# Reshaping a nanobody against the Arp2/3 complex 41 kDa subunit

A tryptophan near the end of the target chain marks this site, alongside a run of hydrophobic residues and scattered charges. The target comes from the 41 kDa subunit of Arp2/3, the eukaryotic complex that branches actin filaments. All structures and shifts in binding described here are computed, and none is checked by experiment.

Target sequence: MSAPKSFHLCDNIGCHCWNVDATKIAYSPCSKEIIVASFDGNKFTTEAKLNEHDARVTGIDWAAQSNRIVSCSEDRNAYVWTQNENGEWVPVLVLLRIDFAATDIKWSPNESKFACASGNKLVAVCRFNEESNWWASDHS

Starting nanobody: QVQLQESGGGLVQPGGSLRLSCAASGSISSYLIVGWYRQPPGKQREWVATISKKGRTFYADSVKGRFAISRDNAKNTVYLQMNDLKPEDTAVYYCNAASDRDESWGQGTQVTVSS

This is the structural model for those sequences.
Amino acid sequence: MSAPKSFHLCDNIGCHCWNVDATKIAYSPCSKEIIVASFDGNKFTTEAKLNEHDARVTGIDWAAQSNRIVSCSEDRNAYVWTQNENGEWVPVLVLLRIDFAATDIKWSPNESKFACASGNKLVAVCRFNEESNWWASDHS
Amino acid sequence: QVQLQESGGGLVQPGGSLRLSCAASGSISSYLIVGWYRQPPGKQREWVATISKKGRTFYADSVKGRFAISRDNAKNTVYLQMNDLKPEDTAVYYCNAASDRDESWGQGTQVTVSS
């Protein structure tokens, strides 16, 4: 069993998550930016920068089956990121409907919804609305 | 809650173009999502295109490459440029705006594509 390896991605890492086979990581360097990097076992290589949030990203999660990333931020917004046929990450709109900064976000196990925690100890649960073509929280 | 009014519909021949406008009664800069939907004769309303607050655009497969959505926050107006129109594009077109607080629909504008 080899010793743990350490890697320097940036000076401060605020949040992160792996894809299903641990070949890619999404992380935020305590900023409004999300970085997607590939990992070959020896080094990380930046593949994309996801720039939609207006404040520090506080949570990121990667859906194993659907290959979607969800992110949340102090800007009180969340985005669901999907890859298009060119491999570009495109944010899908979310009506999160929270009054305080988001603090964490997680997909449900079947990936039909996600939950976002906010600073007022409430959790917004969001589902995709097929008629409107966006994610929205249940009314609370 | 803003009021939305569509305009620019009409009768056009196949291959032609129309530009739809959706004028809002007040500011739409706070609206996260603005979009166009259509209801073809005898069918349910379907999504056509969406534009985000930051200007990112999304299209249904049936209109990609032919339609372009845009947003002018200074004029509180959203546009749908429709090119290479086909008979199957015949529908009443509705605009919609949604924010973290409310959602509004317009009354619709008729687009008819016939030879």

Numbering is sequential along each chain and follows no antibody scheme. Each step changes the parent sequence, meaning the best design so far, and is compared with it.

## Step 1: R56->Y + E103->V

Binder R56, in CDR2, forms a salt bridge with target E52 and rests against target P91. Binder E103, in CDR3, lies against target W134. What follows when both lose their charge?

The variant is about as good a predicted binder as the parent sequence, which stays. Y56 only grazes target N51 and E52, while V103 keeps the tryptophan contact. A new hydrogen bond from binder S52 to target E52 may help offset the lost bridge.

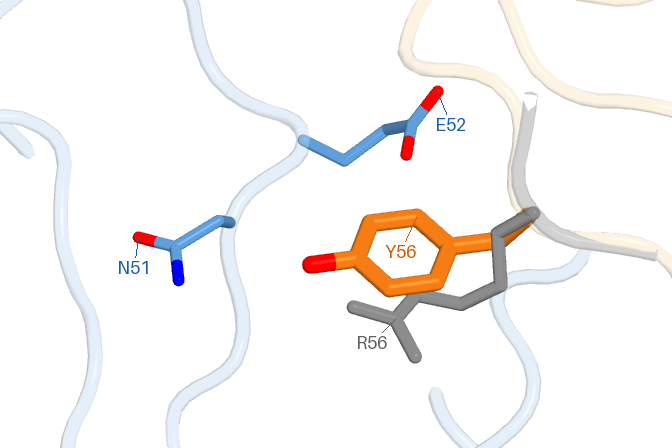
R56->Y near target N51 and E52, with the old binder laid onto the new pose, the old side chain gray, the new one orange and target residues blue. In every panel, a dashed line is a polar contact in that particular model; a bond that most other predictions lack is treated as absent in the text.

## Step 2: F58->M

Binder F58, in CDR2, sits against target V90. How does a flexible methionine compare with the ring?

It makes a poorer predicted binder and is dropped. The model finds no reliable pose, so the cause is unclear.

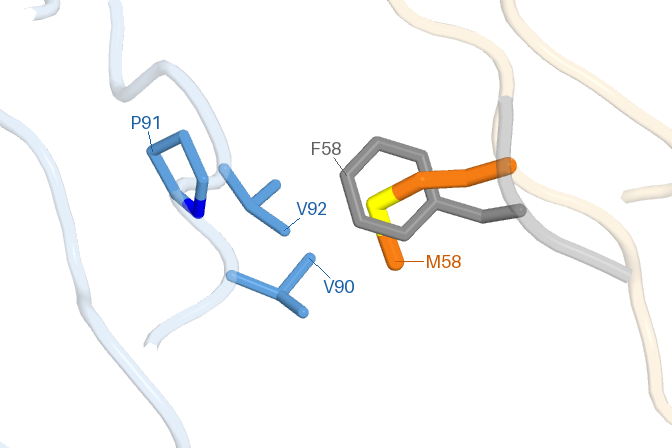
F58->M with target V90, P91 and V92.

## Step 3: T50->F + S52->N

In CDR2, binder T50 just brushes target L93, and binder S52 packs against it. What do larger side chains do here?

The result is a far poorer predicted binder, and the parent sequence stands. With no dependable pose, crowding near the leucine is only a guess, and neither change can be singled out.

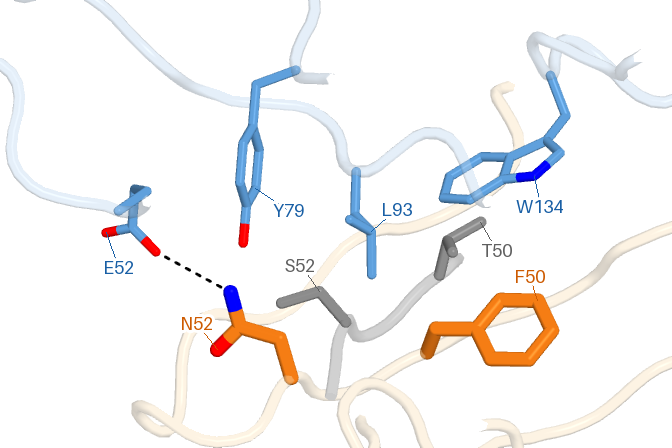
S52->N + T50->F with target E52, Y79, L93 and W134.

## Step 4: I33->Q

Binder I33, in CDR1, nestles against target L93, L95 and W134. How does a polar residue fare in this hydrophobic spot?

Predicted binding is essentially unchanged, so I33 stays. In a shifted pose, Q33 hydrogen-bonds to the backbone of target P91 and L93 and touches target V92 and L93. Binder framework residues Y37 and W47 lose target S132 and N133, so gains and losses seem to cancel.

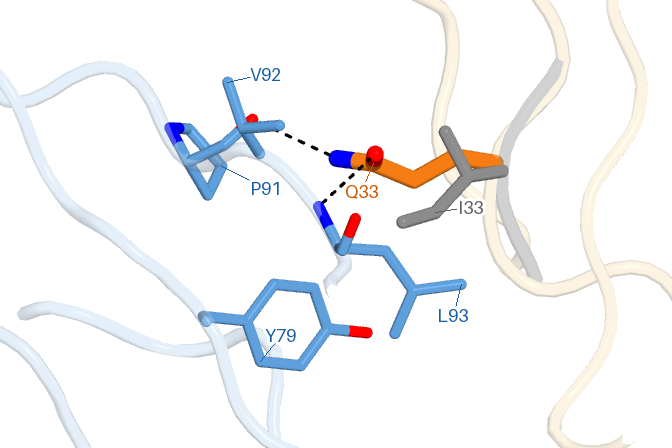
I33->Q with target Y79, P91, V92 and L93, the old binder laid onto the new pose.

## Step 5: I33->V + K54->D + D100->Y

Binder I33 contacts target L93, L95 and W134. Binder K54, in CDR2, bonds to the backbone of target E52 and pairs with target D54, while binder D100, in CDR3, pairs with target R76. What is the combined effect?

A much poorer predicted binder emerges and is discarded. No pose is trustworthy. An aspartate facing the acidic target E52 and D54 could be repelled, though the other changes may contribute.

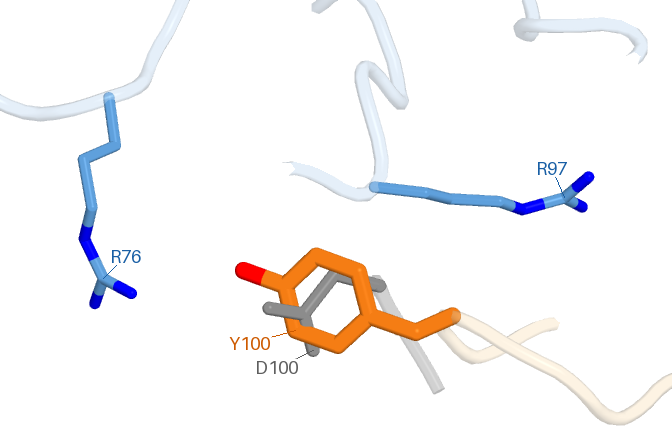
D100->Y with target R76 and R97.

## Step 6: K54->A + R56->V

Binder K54 and R56 form salt bridges with target D54 and E52, respectively. What happens with small nonpolar residues instead?

This variant is a far poorer predicted binder and is set aside. Its pose is uncertain. The bridges may be lost with nothing to compensate in this parent sequence.

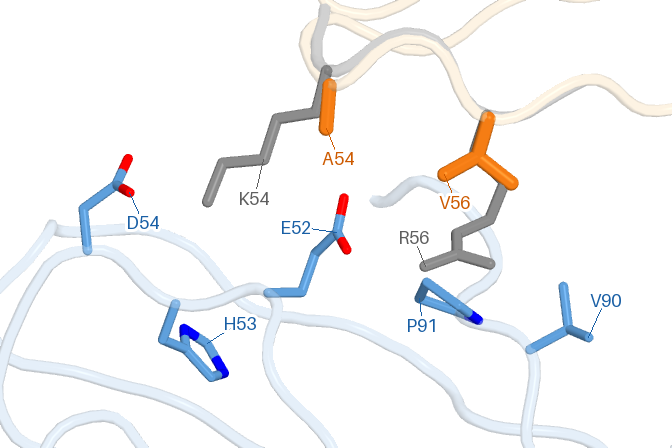
K54->A + R56->V with target E52, H53, D54, V90 and P91, the variant laid onto the earlier design's pose.

## Step 7: R56->Y + D100->E

Binder R56 pairs with target E52, and binder D100 with target R76. How does the tyrosine combine with a longer acid?

Together they give a poorer predicted binder, leaving the parent sequence in place. Glutamate keeps the charge, but without a credible pose its contribution is unknown.

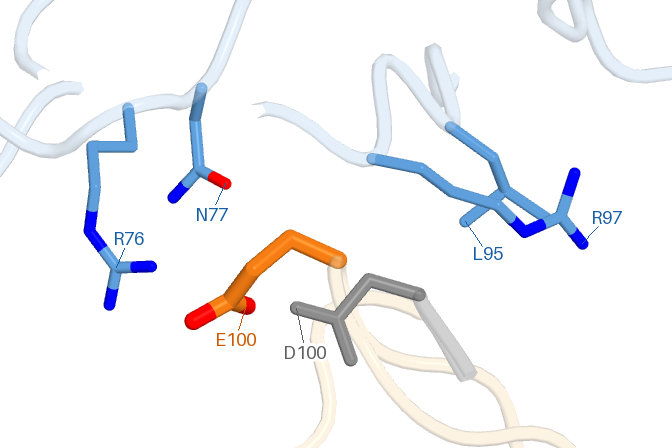
D100->E with target R76, N77, L95 and R97.

## Step 8: R56->Y

Binder R56 again starts against target E52 and P91. What does tyrosine do alone?

Alone it yields a much poorer predicted binder, which is not kept. No convincing pose appears. Tyrosine seems a poor substitute here, which suggests that E103->V offsets it in step 1, although the contacts do not show how.

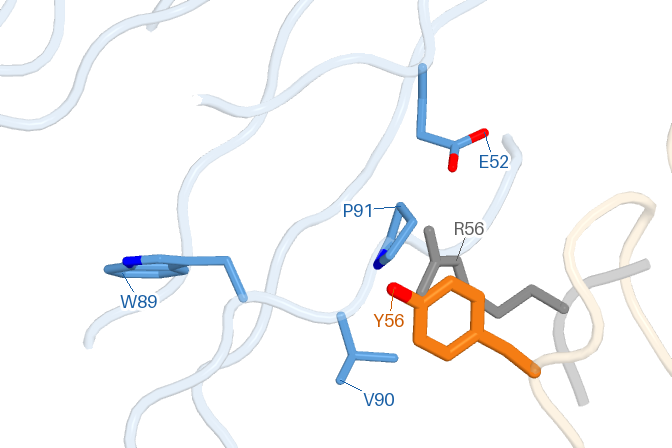
R56->Y with target E52, W89, V90 and P91.

## Step 9: I33->Q + S99->T + D100->N

Binder I33 lies on target L93, L95 and W134. In CDR3, binder S99 skims target L95 and R97, and binder D100 pairs with target R76. What comes of changing all three?

The variant is a far better predicted binder and becomes the parent sequence. The pose shifts, with Q33 bonding as in step 4 and T99 still making little contact. N100 hydrogen-bonds to target N77 and the backbone of target R76, and its own backbone pairs with that of target L96 and R97.

An amide can both donate and accept hydrogen bonds, which may suit this stretch better than a charge does. Since I33->Q alone is neutral, the gain probably needs one or both CDR3 changes, but neither is isolated.

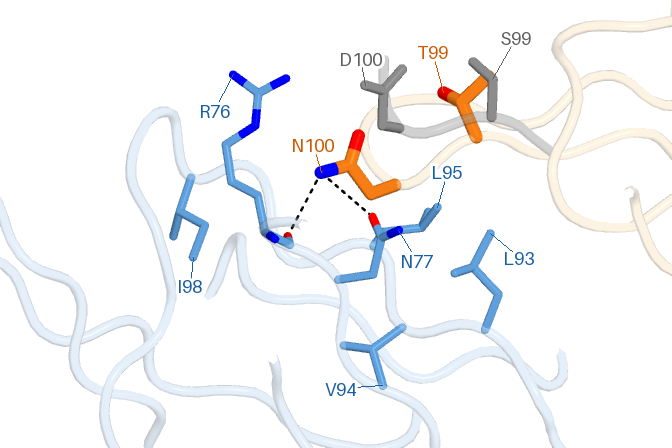
D100->N + S99->T with target R76, N77, L93, V94, L95 and I98, the old binder laid onto the new pose.

## Step 10: K54->G + R56->I

Binder K54 now contacts target E52, H53 and D54, but also sits near the like charge of target K32. Binder R56 bonds to target N51 and E52. How do glycine and isoleucine compare?

They make a better predicted binder, and both are carried forward. The pose moves again: the G54 backbone bonds to target E52, I56 packs against target V90 and P91, and binder Y37 regains target S132. Binder Q33 loses its bond to target L93.

Relieved repulsion and hydrophobic packing may outweigh the lost bridges. Step 6 removes the same charges with the opposite result, so the exact replacements or the parent sequence evidently matter.

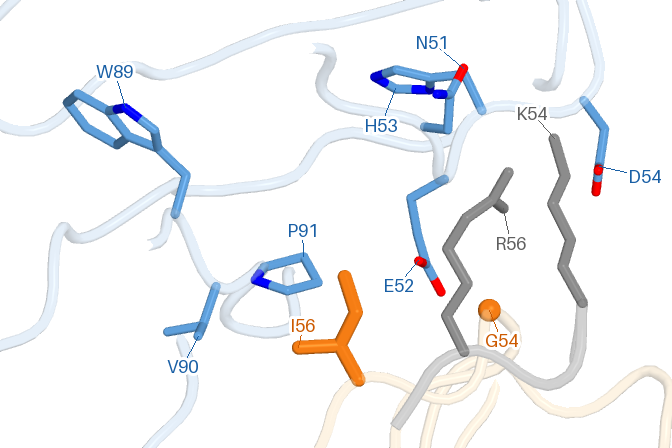
K54->G + R56->I with target N51, E52, H53, D54, W89, V90 and P91.

## Step 11: F58->N

Binder F58 now covers target V90, P91 and V92. What does a small amide do there?

This is a better predicted binder and the new parent sequence. N58 touches only target V90, while binder A98 moves from target W134 to L93. The contacts do not readily explain the gain, particularly as methionine fares badly in the earlier parent sequence.

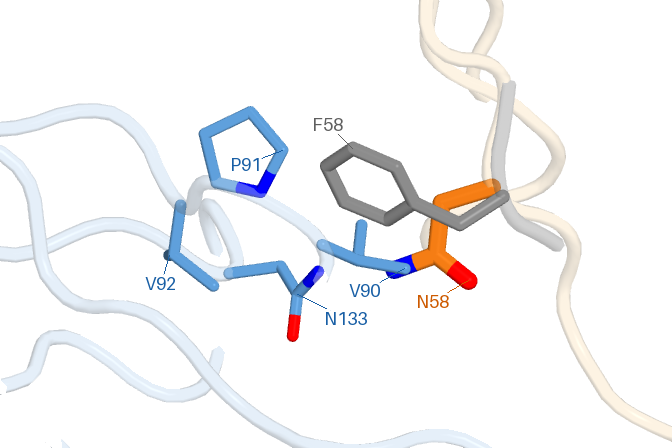
F58->N with target V90, P91, V92 and N133.

## Step 12: L32->P + R101->K

Binder L32, in CDR1, packs against target N77 and L93. Binder R101, in CDR3, lies along target R97, makes a backbone hydrogen bond with it and pairs with target D99. What follows from proline and lysine?

The pair gives a far poorer predicted binder and is dropped. K101 keeps the bridge but loses target R97, P32 touches target Y79 and L93, and binder N100 loses target N77. Proline may distort CDR1, or lysine may lack arginine's broad packing surface.

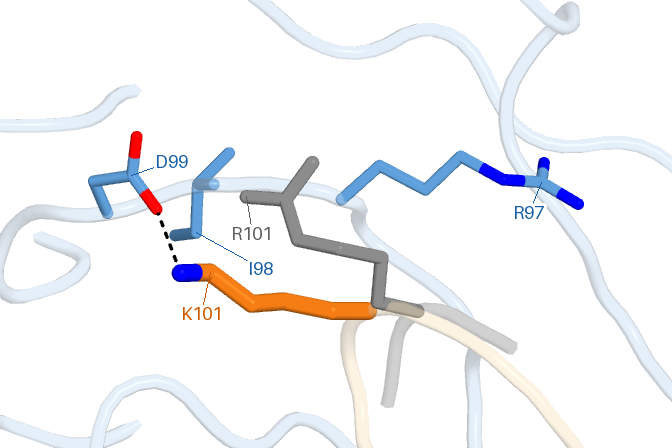
R101->K with target R97, I98 and D99.

## Step 13: K53->R + I56->L + T57->A

In CDR2, binder K53 pairs with target D54, binder I56 rests on target V90 and P91, and binder T57 grazes target V90. How do these substitutions play out?

The variant is neither a better nor a poorer predicted binder, so the parent sequence remains. R53 keeps the bridge and adds a backbone bond to target E52, L56 holds only target P91, and A57 stays peripheral. Preserving charge and hydrophobicity probably explains the tie.

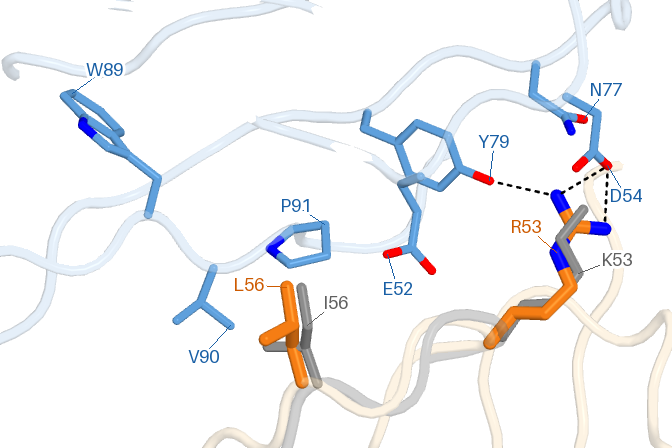
K53->R + I56->L with target E52, D54, N77, Y79, W89, V90 and P91.

## Step 14: S52->I

Binder S52 hydrogen-bonds to target E52. What does isoleucine do in its place?

This single change produces a much poorer predicted binder and is discarded. I52 presses against target E52 and L93 without the bond, and binder I56, A98 and N100 each lose contact with a target partner. Together with step 3, this suggests a tight space suited to a small hydroxyl side chain.

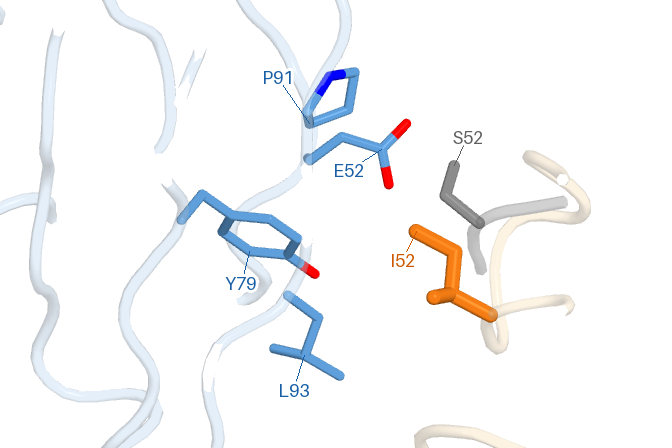
S52->I with target E52, Y79, P91 and L93.

## Step 15: I56->E + A98->T + N100->R

Binder I56 contacts target V90 and P91, binder A98 in CDR3 touches target L93, and binder N100 bonds to target R76, N77, L96 and R97. What do two charges and a threonine bring?

The outcome is a far poorer predicted binder, and the parent sequence holds. No reliable pose is found. Binder E56 near target E52 and binder R100 near target R76 could both meet repulsion, but the causes cannot be separated.

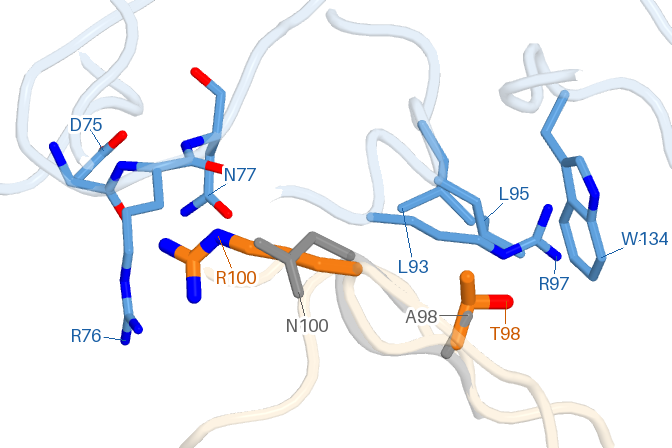
N100->R + A98->T with target D75, R76, N77, L93, L95, R97 and W134, the variant laid onto the earlier design's pose.

## Step 16: L32->A + R101->V

Binder L32 sits against target N77 and L93, and binder R101 engages target R97 and D99. What happens when both shrink?

The variant is a poorer predicted binder and is not kept. A32 scarcely reaches target Y79 and L93, and V101 only brushes target L95 and R97. Lost packing and the lost bridge are plausible causes, though the two positions are never changed separately.

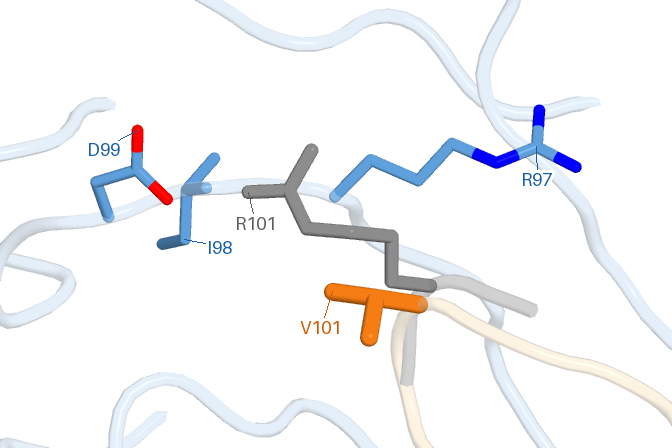
R101->V with target R97, I98 and D99.

## The resulting design

The best design comes from step 11 and carries I33->Q + K54->G + R56->I + F58->N + S99->T + D100->N. It is a far better predicted binder than the start, with a confidently modelled interface.

Final nanobody: QVQLQESGGGLVQPGGSLRLSCAASGSISSYLQVGWYRQPPGKQREWVATISKGGITNYADSVKGRFAISRDNAKNTVYLQMNDLKPEDTAVYYCNAATNRDESWGQGTQVTVSS

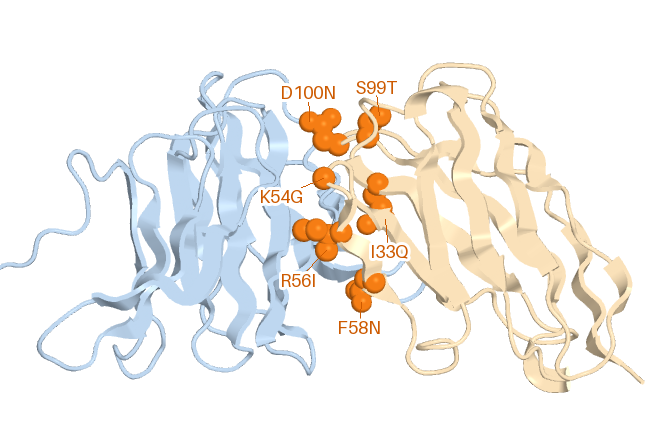
The final complex, with the target pale blue, the binder pale orange and side chains that differ from the start as orange spheres.

## What the predictions favor

In CDR3, the predictions favor an amide at binder position 100, bonding around target R76 and N77, and arginine at 101 against target R97 and D99. Binder L32, Q33 and A98 gather on target L93, while binder N96 and E103 meet target W134.

In CDR2, they favor serine at 52 and glycine at 54 beside target E52, a positive residue at 53 for target D54, an aliphatic residue at 56 by target V90 and P91, and asparagine at 58. Binder framework residues Y37, W47 and K64 meet target S132, N133 and E85, respectively, but go untested.

The clearest things to avoid are bulk at binder position 52 and, in the starting background, tyrosine alone at 56. Combined changes also caution against acids at 54 or 56, arginine at 100, and replacing L32 and R101 together.